A minibinder against the Ig-like domain of human Roundabout homolog 3

A phenylalanine lay exposed on one strand of the target, with prolines and charged side chains on the loops around it. That was the site, on an Ig-like C2-type domain of human Roundabout homolog 3, and facing it was a helical minibinder of 86 residues.

The target sequence: PRIVEQPPDLLVSRGEPATLPCRAEGRPRPNIEWYKNGARVATVREDPRAHRLLLPSGALFFPRIVHGRRARPDEGVYTCVARNYLGAAASRNASLE

The starting binder: SWERAIRLDLEMAREARDRIERARRSKDEMSKEERRSEATEAIFELIAIFFEFTRRARRHGASARARREMRRLLLSGFRILDEVLA

Co-folded model of the target and the binder:
Amino acid sequence: PRIVEQPPDLLVSRGEPATLPCRAEGRPRPNIEWYKNGARVATVREDPRAHRLLLPSGALFFPRIVHGRRARPDEGVYTCVARNYLGAAASRNASLE
Amino acid sequence: SWERAIRLDLEMAREARDRIERARRSKDEMSKEERRSEATEAIFELIAIFFEFTRRARRHGASARARREMRRLLLSGFRILDEVLA
């Protein structure tokens, strides 16, 4: 697989929406997974009230960015990985602040 | 032109947001589950429009006013959705 649209670095205020695009090509069509600081990010596809949504395009959508006092749970370095049975490709590292 | 595409994005977003509002108001015409289903469909449409707008804005630029309006429409859509789903 190949990443054809890379996620950019983002600067987002708490409570604001955000998207990290990631588009990949490959045969068979690859699945998109997201990692934050090296750890797999849990995503939901069909619940619009979820904290993070994986869009059909592969983009990671945050309806509302959380920047908390003890931690900034959405802040971090994000990488998307496109995977099929033939291999995997990783995007650039994109910071979300 | 890209400028016309941005204006269309905003028009489509307004329409999707208005679909959510109409679902909220339609208590006499629609069941609770019908209203929830309609609003959910509309918010996903609004999210898709927002995503495409951000890609277009990144590639070609968009005015601060257009960016603020799109954000306002999306947040309004979620606010209304919360009322429908409550």

Every structure and outcome here came from computation, and none was measured at the bench.

The phenylalanine was the target's F61, and the binder met it with I47 and F50 from helix 2 and with L74 and F78 from helix 3. Each variant made one or two swaps in the parent, meaning the best design up to that point, and was compared with that parent.

1. The consequence of R58M was slightly weakened predicted binding. On helix 2 of the binder, R58 had rested against the target's P8, whereas methionine found no lasting partner, and the binder's F50 also slipped off the target's T19. A hydrophobic side chain might seem a natural neighbor for proline, but arginine's reach or charge apparently served this spot better. The parent kept R58.

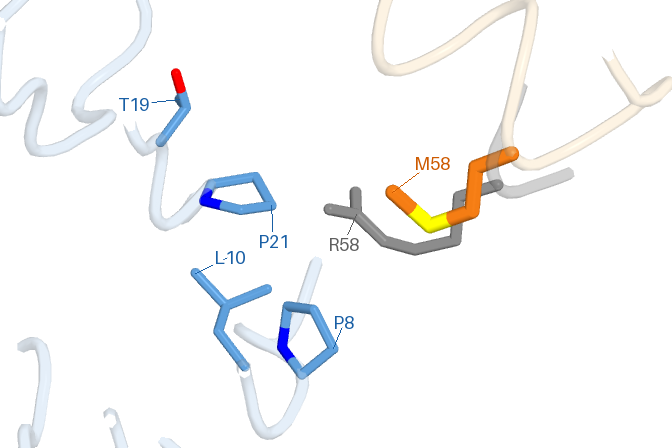
The R58M swap, with the old side chain in gray, the new one in orange, and target residues P8, L10, T19 and P21 in blue. The close-ups each come from a single predicted structure, whose polar contacts are dashed; the description keeps to bonds found in a majority of the models.

2. Next came the binder carrying F78W, which fell far short of the parent in predicted binding. From helix 3, F78 had lain against the target's F61 and P63. With tryptophan there, the binder could not be placed reliably on the target, so there were no new contacts to interpret. The larger double ring may not have fitted a space that suited phenylalanine, and the swap was dropped.

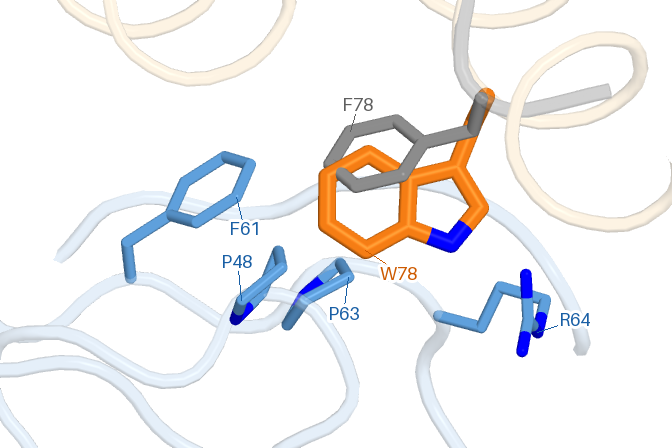
The F78W swap, with target residues P48, F61, P63 and R64.

3. Following R55Y and L74M together, the binder was predicted to hold the target less tightly. On helix 2, R55 had formed a salt bridge with the target's E5; tyrosine still touched E5 but had no charge to offer it. On helix 3, methionine covered the target's P17 and F61 just as leucine had. Elsewhere, the binder's R58 took up a salt bridge with E5, and its F50 shifted from the target's T19 to A18. Losing the charge at 55 seemed the likelier cause, although this variant could not separate the swaps. Neither was kept.

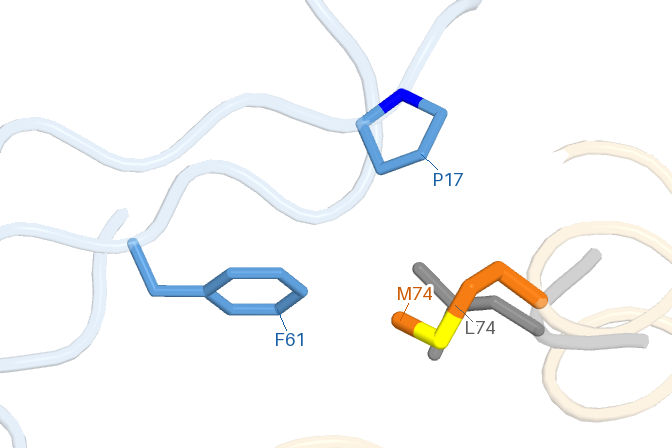
The L74M swap, with target residues P17 and F61.

4. For the binder carrying T40R and F51E, the modelled association was favored over the parent's by a wide margin. Both swaps were on helix 2. T40 had leaned on the target's P48, and arginine only grazed E46 and P48. F51 had spread across the target's T19, P21, L55, S57 and A59, whereas glutamate kept just L55 and S57, now with a hydrogen bond to the serine. The binder's F50 lost T19 as well. So a smaller footprint fared better. Perhaps this partly polar patch preferred a hydrogen bond acceptor to a ring, or perhaps arginine benefited from lying near the acidic E46. Neither swap was tried alone, and both passed into the new parent.

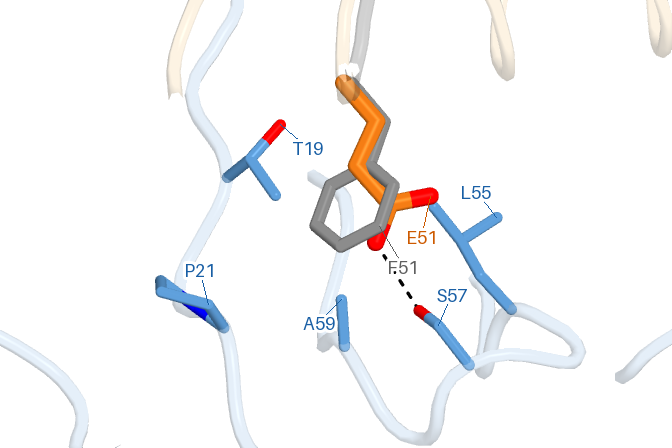
The F51E swap, with target residues T19, P21, L55, S57 and A59.

5. In the R55W variant, the computed bond with the target was weaker than in the parent. Arginine had both lain against the target's E5 and paired with its charge, despite the like charge of the target's R23 nearby. Tryptophan hardly reached E5. The binder's E51 also lost touch with the target's L55, and a salt bridge from the binder's D82 to the target's R49 disappeared. An aromatic ring again looked a poor substitute for a positive charge, and R55 stayed.

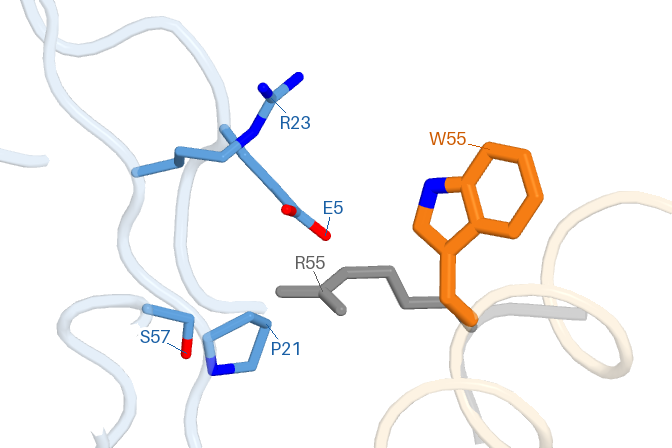
The R55W swap, with target residues E5, P21, R23 and S57.

6. The joint consequence of R58W and D82E was weakened predicted binding. Tryptophan merely brushed the target's P8, where arginine had sat firmly. On helix 3, lengthening the acid at 82 by one carbon moved its salt bridge from the target's R49 to R64. Either the looser fit at P8 or the change of partner could have been responsible, and both swaps were left behind.

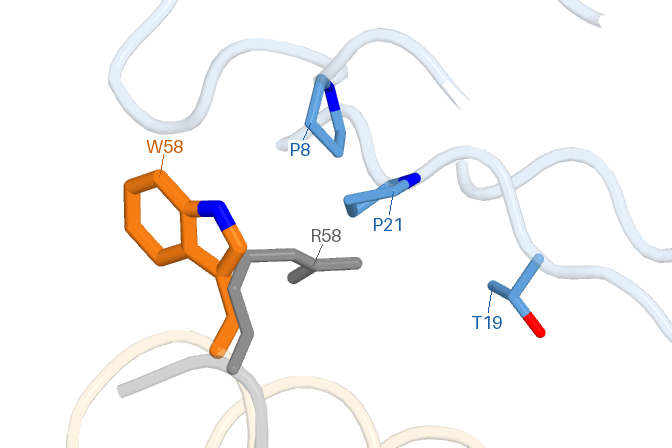
The R58W swap, with target residues P8, T19 and P21.

7. Then came the binder carrying R71Q, which roughly matched the parent in predicted binding. R71, on helix 3, had made a salt bridge with the target's E16 and touched P17. Glutamine lay against both, without the charge pair. The binder's L75 and F78 gained contact with the target's R64 and P48, respectively, while the target's R49 lost its bridge to D82 and came near the like charge of the binder's R36. These changes may have cancelled, or the bridge from 71 may have mattered little. The parent retained R71.

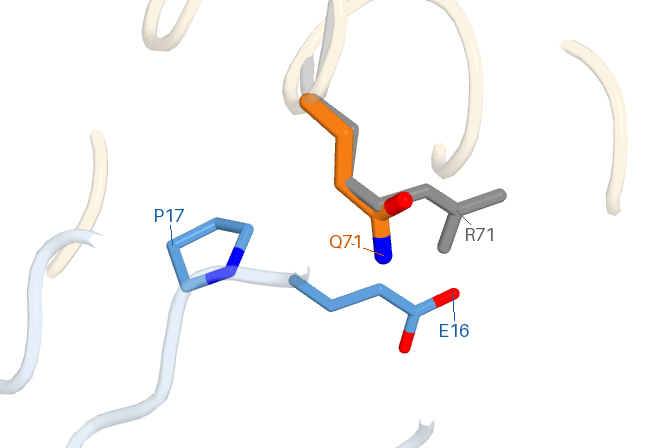
The R71Q swap, with target residues E16 and P17.

8. Following L75R, the binder was expected to grip the target more tightly. Leucine, one turn along helix 3 from R71, had only skimmed the target's G15, P17 and P63. Arginine formed a salt bridge with E16 on the target's loop. A long, positive side chain plausibly turned a nearly idle position into a partner for that acid, and R75 was carried forward.

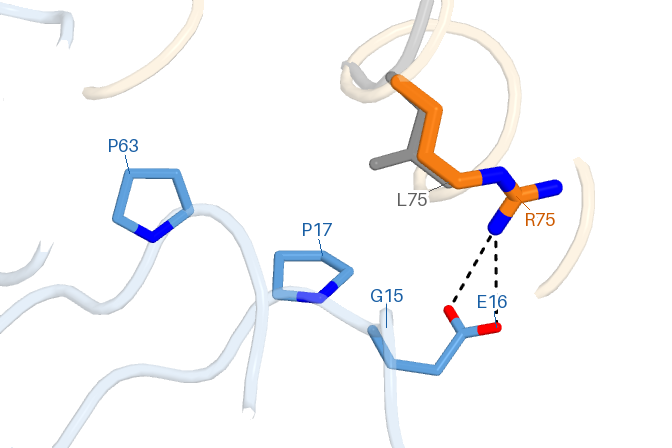
The L75R swap, with target residues G15, E16, P17 and P63.

9. For the binder carrying R55H, the predicted association was slightly disfavored relative to the parent's. Histidine replaced the packing and salt bridge at the target's E5 with a hydrogen bond, and the binder's R40 gained a hydrogen bond to the backbone of the target's E46. Shorter and mostly neutral, histidine probably made up only part of what arginine supplied. That reading agreed with the tyrosine and tryptophan variants, and R55 remained.

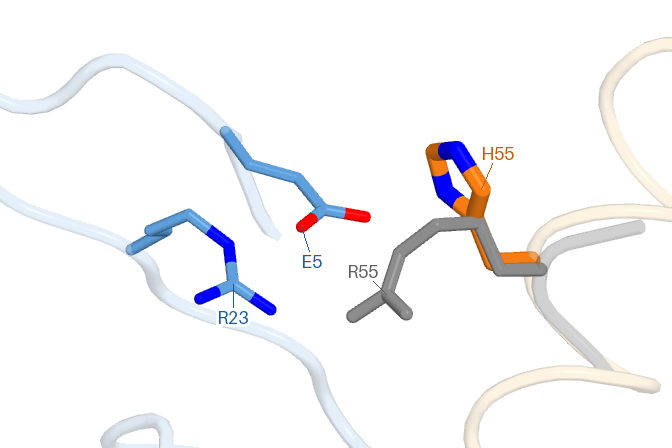
The R55H swap, with target residues E5 and R23.

10. In the L85Y variant, the modelled bond with the target was slightly stronger than in the parent. Near the end of helix 3, leucine and tyrosine both lay against the target's R49. The new contacts appeared on helix 2, where R40 settled against the target's E46 and hydrogen bonded to its backbone, and F44 reached the target's L53. An aromatic face can pair well with arginine, but the small gain might equally have come from those shifts. Y85 joined the parent.

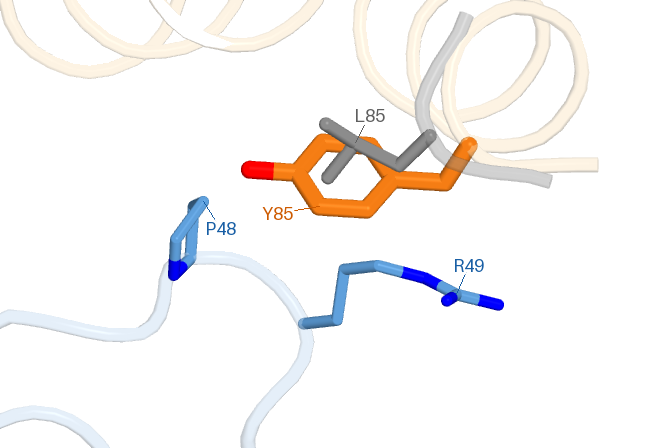
The L85Y swap, with target residues P48 and R49.

11. The consequence of T54N was slightly strengthened predicted binding. In the parent, this threonine on helix 2 had rested on the target's T19, which asparagine scarcely touched, and the binder's F50 left T19 too. Meanwhile, the binder's R58 gained a salt bridge with the target's E5, and its R75 drew up against E16. The local contacts did not explain the gain, though a small adjustment toward those acids might have. N54 was kept.

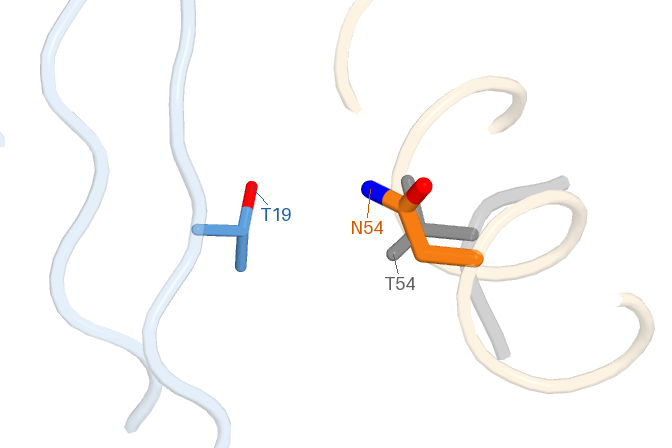
The T54N swap, with target residue T19.

12. The binder carrying Y85L, a return to leucine, ran about level with the parent in predicted binding. Leucine kept the contact with the target's R49 and added a backbone hydrogen bond to it. The binder's F50 and N54 settled onto the target's T19, and its F78 onto P48, while its R40 came away from P48 and its E51 from L55. Taken with the earlier L85Y swap, this suggested that any preference for tyrosine was marginal. The parent stayed as it was, with Y85.

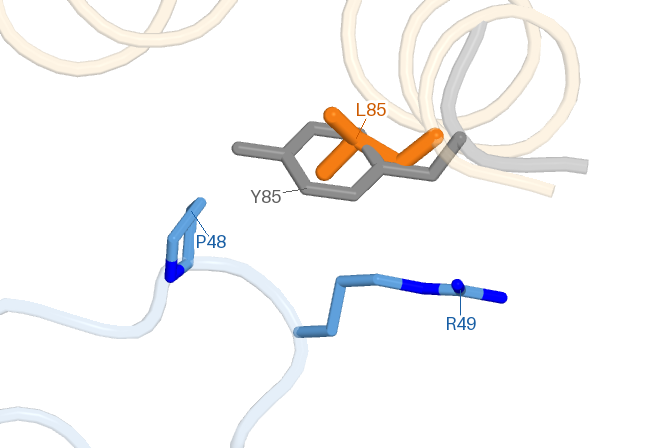
The Y85L swap, with target residues P48 and R49.

13. Following F78K, the binder was predicted to bind less tightly. Lysine still reached the target's P63 but gave up F61. The binder's R55 and R58 gained packing against the target's E5 and P21, respectively, and its E51 lost L55. A flexible, charged chain was probably a poor replacement for a ring beside F61. Since tryptophan had also fared badly, the position seemed to call for both the size and the hydrophobic character of phenylalanine, which was retained.

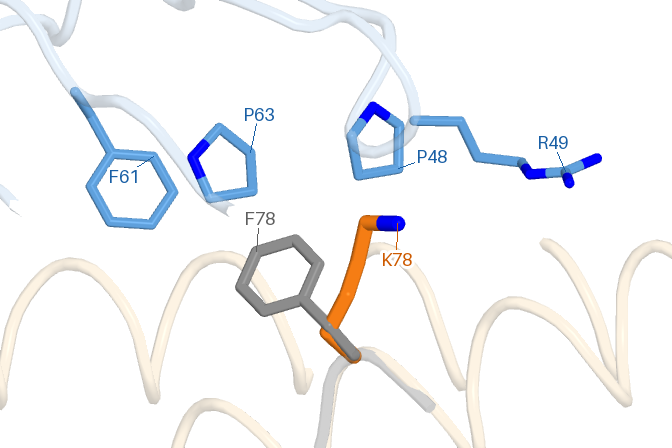
The F78K swap, with target residues P48, R49, F61 and P63.

14. In the R75H variant, the computed bond with the target was weaker than in the parent. Histidine stayed against the target's E16 but offered a hydrogen bond in place of the salt bridge. The binder also lost the contacts of F50 with the target's A18 and of E51 with L55, along with the bridge from R58 to E5. With both leucine and histidine trailing arginine, charge and reach were the likely advantages at 75, and R75 stayed.

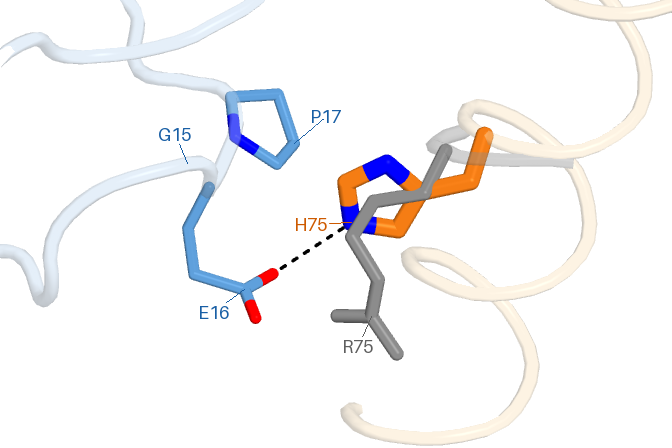
The R75H swap, with target residues G15, E16 and P17.

The best design overall was variant 11, which carried T40R, F51E, T54N, L75R and L85Y. Its predicted binding was far better than that of the starting binder, and its interface was modelled with confidence.

Its sequence: SWERAIRLDLEMAREARDRIERARRSKDEMSKEERRSEAREAIFELIAIFEEFNRRARRHGASARARREMRRLLRSGFRILDEVYA

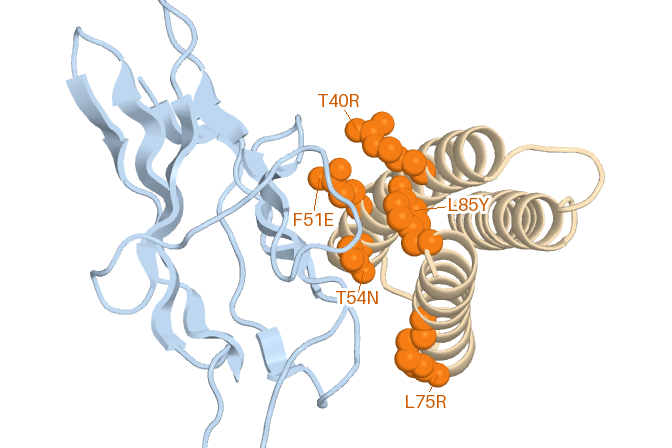
The whole final complex, with the target in pale blue, the binder in pale orange, and the side chains that differ from the start as orange spheres.

So what did this target want from a binder? The predictions favored a hydrophobic center, with the binder's I47, F50, L74 and F78 around the target's F61, and its I43, F44 and L81 against P48. Of these, only F78 was varied alone, and phenylalanine did better than either a bulkier ring or a charged chain.

Around that center, the predictions favored arginines facing the target's acids: R55 and, more mildly, R58 toward E5, and R75 toward E16. The largest gain came from R40 and E51 together, which in the best design hydrogen bonded to the target's E46 backbone and to S57. Asparagine had a slight edge at 54, while glutamine was tolerated at 71, and either tyrosine or leucine served at 85 beside the target's R49. The changes to avoid, by these predictions, were tryptophan or lysine at 78 and giving up the positive charge at 55, 58 or 75.